# Reshaping a nanobody against a macrophage migration inhibitory factor-like protein

The target is a macrophage migration inhibitory factor-like protein from Pentapetalae, possibly just one domain of it: MPCLNISTNVSLEGVDTSSILSEATSTVAKIIGKPESYVMIVLKGSVPISFGGTEQPAAYGELVSIGGLNPDVNKKLSASIATILESKLKVPKSRYFLKFYDAKASDLTS

The starting nanobody, numbered sequentially along its chain: DVQLQESGGGLVQAGGSLRLSCAASGSIDDFLAMGWWRQAPGKEREFVARIDFLGFIFLADSVKGRFTISIDSAENTLALQMNRLKPEDTAVYYCFADDEERYWGQGTQVTVSS

Predicted complex (target, then binder):
């Protein structure tokens, strides 16, 4: 039910994407409090991104969940995903955003 | 209001080992991640290693196979075991801890002589 969609201008060539997907899955599941089997992670690399007038490493993410989101959870998710992107993709914490969507079940079935 | 204090730095010959420790004023089990950055003279601060609250570890390519990061919950410390040290590992090593914000230690000098 939780789906994290991340776009970055960093190339995924030569990157261990399986480890990113696995760490992100565990992180989202633990913080939201849902089974890993309900978590989807989508990672898109080499997406053109400009932020602050530069194309330096950056990322944008969206997290959709049927429940389990509130300001405290959102802050923890943002901080934890930032750590993964910083260490594994060298995206500075200041150059990524994560937008949260608290959805109804009907919003995810069509 | 988190305080971090590094220790264990010093002078060591190339090929040698050092163990850095980072003591935290609060419970380190409450942080989302902890780790190390380093800064050599005249260079920008560079990522070394981190461990997150789920136990996931990531090391910079330059230290993989030589450095090990660990948490000792009983001692409330973060450790960095540095083996097979090279002159290019010479730097001030900074401990960091993340919750919603990032906290830094004061740094400890590591000098590797050839």
């Amino acid at each position: 039910m939780p789906c994290l969609n991340i776009s970055t201008n960093v190339s995924l060539e030569g990157v261990d994407t399986s480890s990113i997907l696995s760490e992100a899955t565990s992180t989202v599941a633990k913080i939201i409090g849902k089974p890993e089997s309900y978590v989807m992670i989508v990672l898109k690399g080499s997406v053109p991104i400009s932020f602050g007038g530069t194309e330096q490493p950056a990322a944008y993410g969206e997290l959709v969940s049927i429940g389990g989101l509130n300001p405290d959870v959102n802050k923890k998710l943002s901080a934890s995903i930032a750590t993964i992107l910083e260490s594994k993709l060298k995206v500075p914490k200041s150059r990524y955003f994560l937008k949260f969507y608290d959805a109804k079940a009907s919003d995810l079935t069509s | 209001d988190v305080q971090l204090q590094e220790s264990g730095g010093g002078l060591v010959q190339a090929g040698g080992s050092l163990r850095l420790s980072c003591a935290a004023s609060g419970s380190i089990d409450d942080f989302l991640a902890m780790g190390w950055w380093r800064q050599a003279p005249g260079k920008e601060r560079e990522f070394v290693a981190r461990i997150d609250f789920l136990g996931f570890i990531f090391l910079a390519d330059s230290v993989k196979g030589r450095f090990t990061i660990s948490i000792d919950s009983a001692e409330n410390t973060l450790a960095l075991q540095m083996n097979r040290l090279k002159p290019e590992d010479t730097a001030v090593y900074y401990c960091f801890a993340d919750d919603e914000e990032r906290y830094w230690g004061q740094g400890t000098q590591v000098t590797v002589s050839s």

Every structure and effect described here comes from computational prediction, and binding was never measured.

## Candidate 1

The nanobody's R50, in CDR2, forms a salt bridge with the target's E23 and a hydrogen bond with S87, while F56 rests against that E23 and S26. What follows from R to L at position 50 and F to Y at position 56?

The pair is predicted to be very harmful, leaving no reliable binding pose. Leucine cannot make arginine's polar contacts, a plausible cause, though tyrosine may contribute.

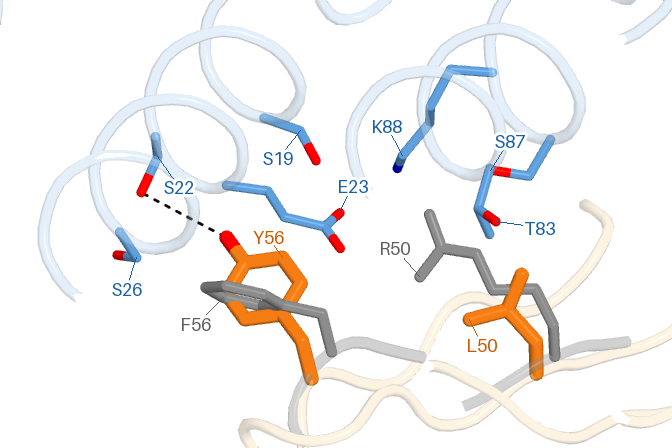
R to L at 50 and F to Y at 56 near the target's E23, S26 and S87, with old side chains gray, new ones orange and target residues blue. Dashes in these pictures mark polar contacts in a single prediction; the text follows the consensus of the predictions, so the two can differ.

## Candidate 2

D29, in CDR1, has no lasting contact, while L54, in CDR2, lies against the target's S26, T27 and K30. How do D to S at position 29 and L to A at position 54 fare?

They are expected to hurt badly, and no dependable pose emerges. Alanine may be too short to cover that helical surface.

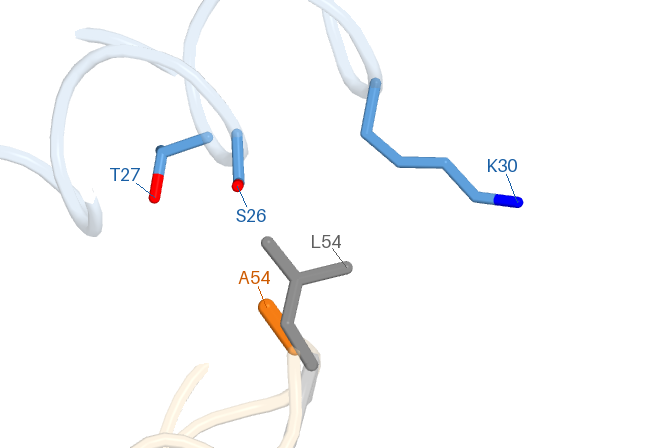
L to A at 54, overlaid on the starting pose, with the target's S26, T27 and K30.

## Candidate 3

F53, in CDR2, leans on the target's K30 and I31, and F56 on its E23 and S26. What about F to L at position 53 with F to Y at position 56?

A far weaker binder is expected, with uncertain placement. Leucine offers less surface and tyrosine adds a hydroxyl, so either could disturb the fit.

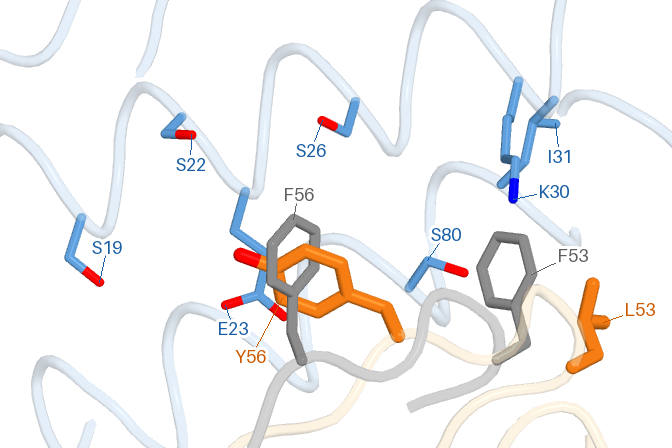
F to L at 53 and F to Y at 56 near the target's E23, S26, K30 and I31.

## Candidate 4

Neither M34 in CDR1 nor E101 in CDR3 touches the target consistently. What is the effect of M to I at position 34 and E to D at position 101?

Together they are predicted to be severely harmful, and the pose becomes unreliable. The contacts do not explain why.

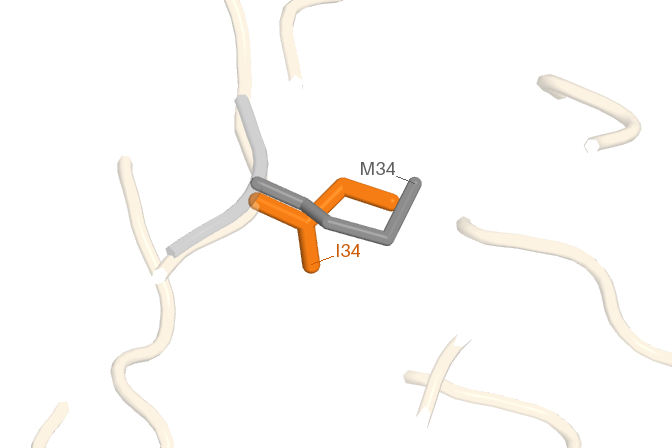
M to I at 34, with no target residue near enough to draw.

## Candidate 5

L32, in CDR1, grazes the target's K76, A79 and S80, and F58, in CDR2, sits against its S87 and K88. Where do L to I at position 32 and F to H at position 58 take the design?

They are expected to help, and this candidate becomes the current lead. I32 settles more closely on the same patch. H58 keeps the ring's contacts and hydrogen-bonds to the backbone of the target's S87. Either gain might offset the loss of a hydrogen bond from the nanobody's D98 to the target's T83.

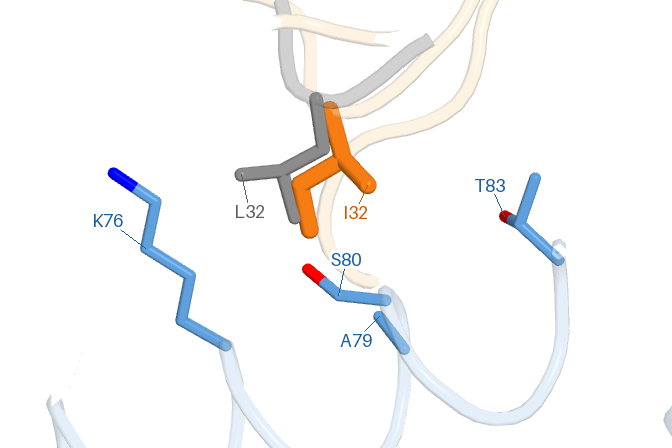
L to I at 32 beside the target's K76, A79 and S80.

## Candidate 6

F56 covers the target's E23 and S26, and E100, in CDR3, touches its K75. How does the lead respond to F to S at position 56 and E to D at position 100?

Both together are predicted to be highly harmful, with no trustworthy pose. The side chains shrink, so lost surface or lost reach may be responsible.

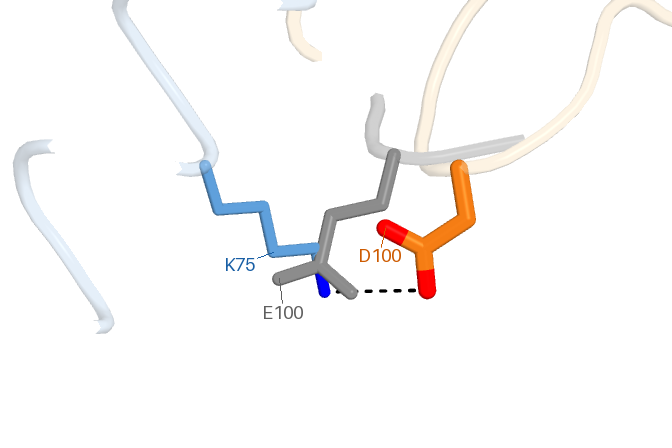
E to D at 100 beside the target's K75.

## Candidate 7

I32 nestles against the target's K76, A79 and S80, while R102, in CDR3, forms a salt bridge with its E86 despite the nearby positive K93. What comes of I to Q at position 32 and R to V at position 102?

This is expected to be a much weaker binder, without a settled pose. Valine cannot form the salt bridge, and glutamine may suit the patch less than a hydrophobic residue.

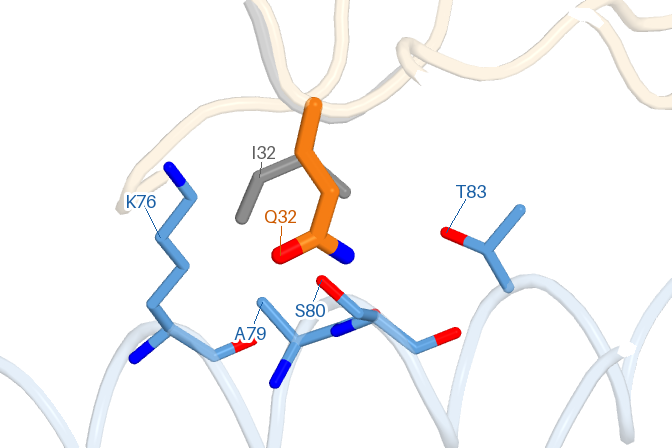
I to Q at 32, overlaid on the lead's pose, with the target's K76, A79 and S80.

## Candidate 8

M34 makes no steady contact, and D52, in CDR2, sits near the target's E23, which is also negative. What happens with M to I at position 34 and D to N at position 52?

The pair is predicted to be helpful, and both replacements join the current lead. N52 hydrogen-bonds to the target's E23, while I34 still has no steady contact. Trading repulsion for a hydrogen bond is the likely benefit, though it is not isolated. I34 also appeared in candidate 4, so it is not harmful in every setting.

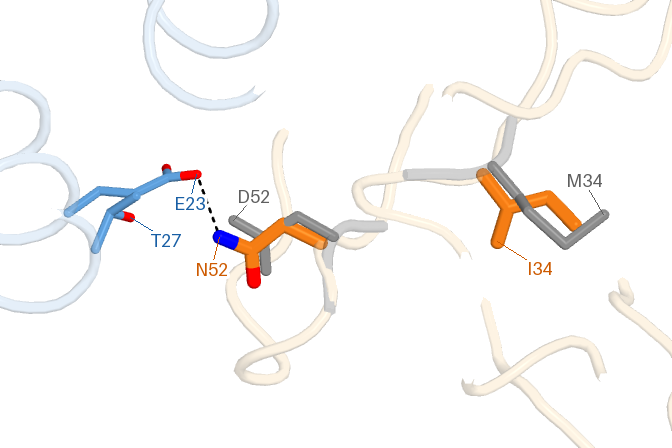
D to N at 52 and M to I at 34, with the target's E23 and T27.

## Candidate 9

N52 now bonds to the target's E23, and D99, in CDR3, just brushes its A79. How do N to Y at position 52 and D to G at position 99 compare?

They are expected to hurt greatly, and the model cannot place the nanobody reliably. Tyrosine may crowd the site, or glycine may loosen CDR3.

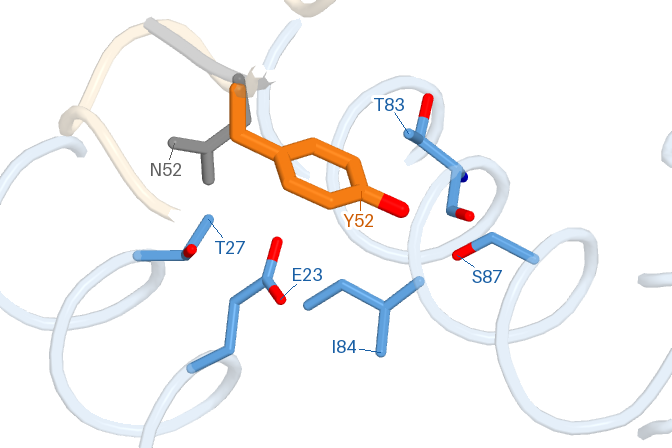
N to Y at 52, overlaid on the lead's pose, with the target's E23, T27 and I84.

## Candidate 10

A33, in CDR1, lightly touches the target's T83, and N52 bonds to its E23. What results from A to L at position 33 and N to S at position 52?

A far weaker binder is expected, lacking a credible pose. Leucine may not fit, and serine may fall short of the target's glutamate.

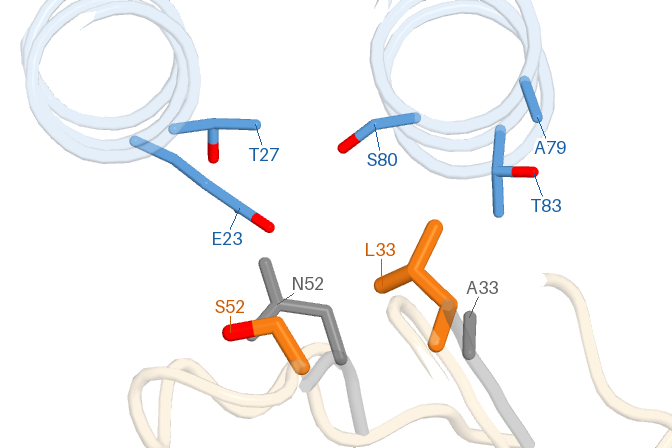
A to L at 33 and N to S at 52 near the target's E23 and T83.

## Candidate 11

L54 contacts the target's S26 and K30. In the current lead, CDR3's D98 hydrogen-bonds to the target's T83 and forms a salt bridge with K93, near the negative E86. What do L to S at position 54 and D to E at position 98 do?

They are predicted to be very harmful, leaving the pose in doubt. Serine gives up surface, while glutamate keeps the charge but may misplace it.

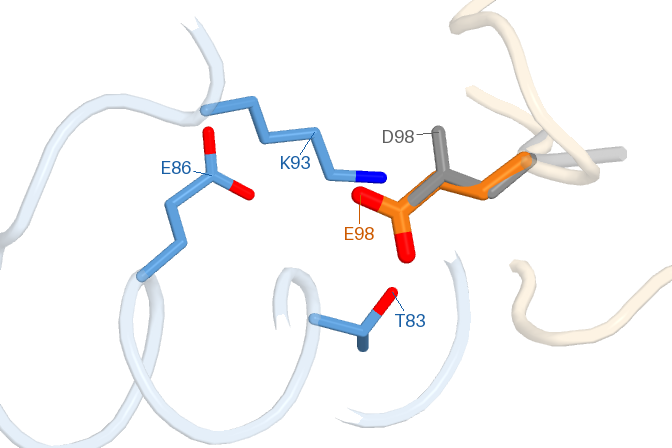
D to E at 98, overlaid on the lead's pose, with the target's T83, E86 and K93.

## Candidate 12

I32 rests on the target's K76, A79 and S80, and H58 contacts its S87 and K88, bonding to the S87 backbone. How does the design take I to L at position 32 and H to S at position 58?

A stronger binder is expected, and it becomes the current lead. The restored L32 only skims its patch, and S58 touches just the target's K88. The nanobody's R50 is no longer close to that lysine, so reduced repulsion may outweigh the lost contacts. Evidently position 58 needs no ring in these predictions.

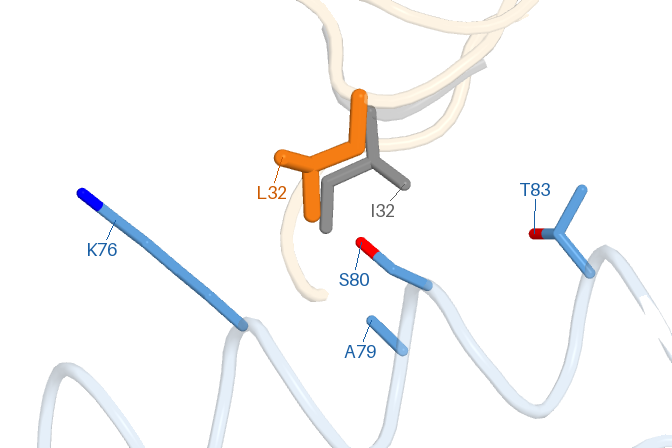
I to L at 32 beside the target's K76, A79 and S80.

## Candidate 13

R50 pairs with the target's E23, bonds to its S87 and lies against its T83, while S58 touches its K88. What about R to K at position 50 and S to N at position 58?

These replacements are expected to hurt severely, with no convincing pose. Lysine keeps the charge but may not bridge both polar partners as arginine does. Asparagine's role is unresolved.

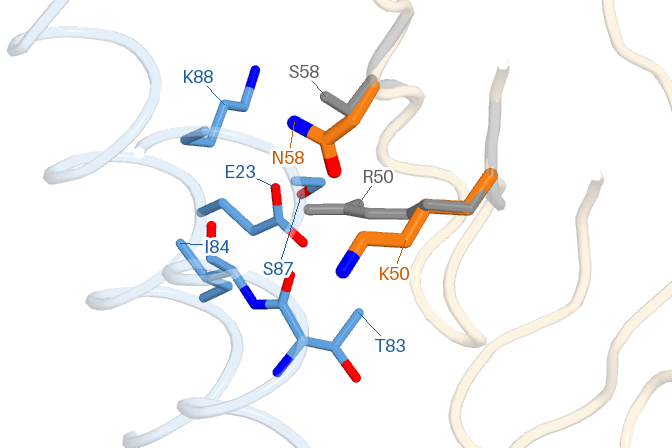
R to K at 50 and S to N at 58, overlaid on the lead's pose, with the target's E23, S87 and K88.

## Candidate 14

L54 lies on the target's S26 and K30, and D98 engages its T83 and K93. What follows from L to G at position 54 and D to N at position 98?

The combination is predicted to be highly harmful, and placement is unreliable. Glycine removes a side chain and asparagine removes the salt bridge's negative charge; either could explain it.

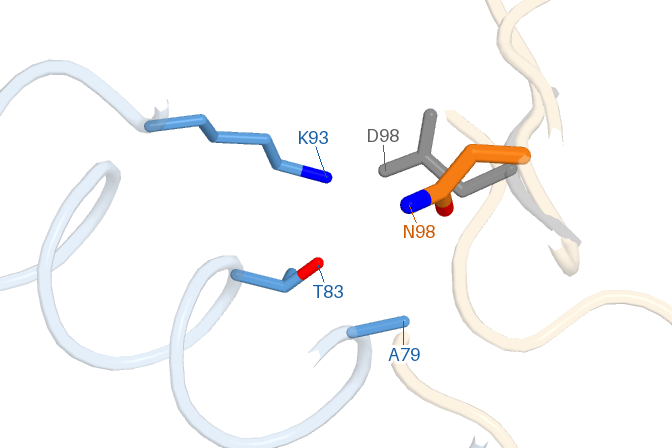
D to N at 98, overlaid on the lead's pose, with the target's T83 and K93.

## Candidate 15

R50 and N52 both engage the target's E23, and R50 also reaches its T83 and S87. How do R to Q at position 50 and N to A at position 52 fare?

A much weaker binder is expected, although a pose survives. Q50 keeps the bond to the target's S87 but loses E23 and T83, and A52 hardly reaches E23. Releasing this glutamate probably costs more than is gained as S58 bonds to the target's K88 and L32 closes on its A79.

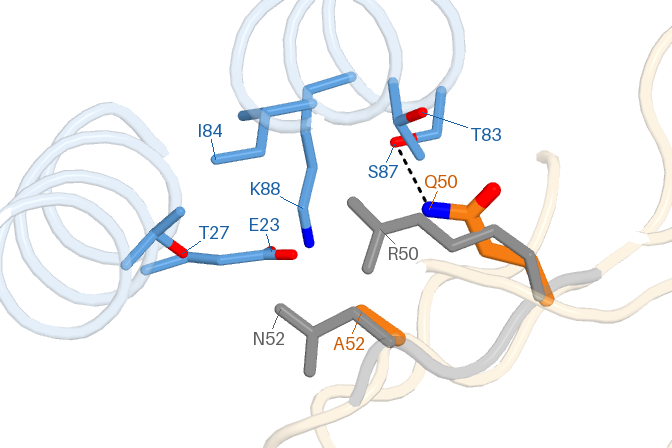
R to Q at 50 and N to A at 52 near the target's E23 and S87.

## Candidate 16

L54 contacts the target's S26 and K30, and E100 its K75. What is the effect of L to E at position 54 and E to Y at position 100?

They are expected to hurt, though less drastically, and the current lead stays. E54 keeps leucine's contacts and hydrogen-bonds to the target's S26 and T27 backbone, while Y100 spreads over its K75, K76 and A79. However, N52 loses its bond to the target's E23, R50 sits less snugly on S87, and F53 shifts from T27 toward K76. These disturbances may outweigh the gains.

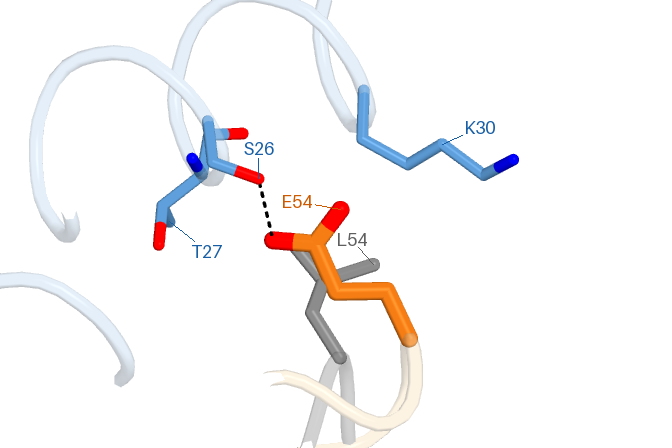
L to E at 54 beside the target's S26, T27 and K30.

## What the target wants

The best design overall is candidate 12: DVQLQESGGGLVQAGGSLRLSCAASGSIDDFLAIGWWRQAPGKEREFVARINFLGFISLADSVKGRFTISIDSAENTLALQMNRLKPEDTAVYYCFADDEERYWGQGTQVTVSS

It carries M to I at position 34, D to N at position 52 and F to S at position 58, and is expected to be a far stronger binder than the start, with a confidently modelled interface.

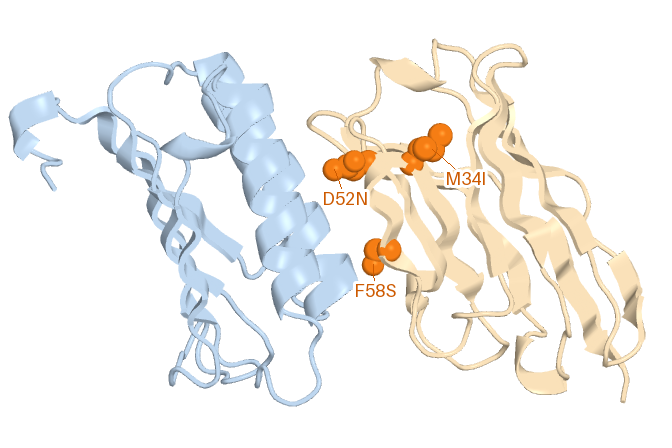
The final complex, with the target pale blue, the nanobody pale orange and side chains that differ from the start as orange spheres.

Because replacements came in pairs, individual preferences remain inferences. The predictions favor holding the target's E23 with arginine at nanobody position 50 and neutral asparagine at 52. Beside them, bulky hydrophobic F53, L54 and F56 cover the target's helix from S22 to I31.

On the target's other contacted helix and adjoining loop, they favor complementary charges: D98 for its T83 and K93, and R102 for its E86. The nanobody's E100 touches the target's K75, and framework W37 and F47 rest on E86 and S87. A small serine suffices at 58, and leucine or isoleucine works at 32.

The predictions argue against shrinking position 54, altering the rings at 53 and 56, or giving up the bonds to the target's E23. Even swaps that preserve charge at 50 and 98 warrant caution, and extra contacts alone do not ensure better predicted binding.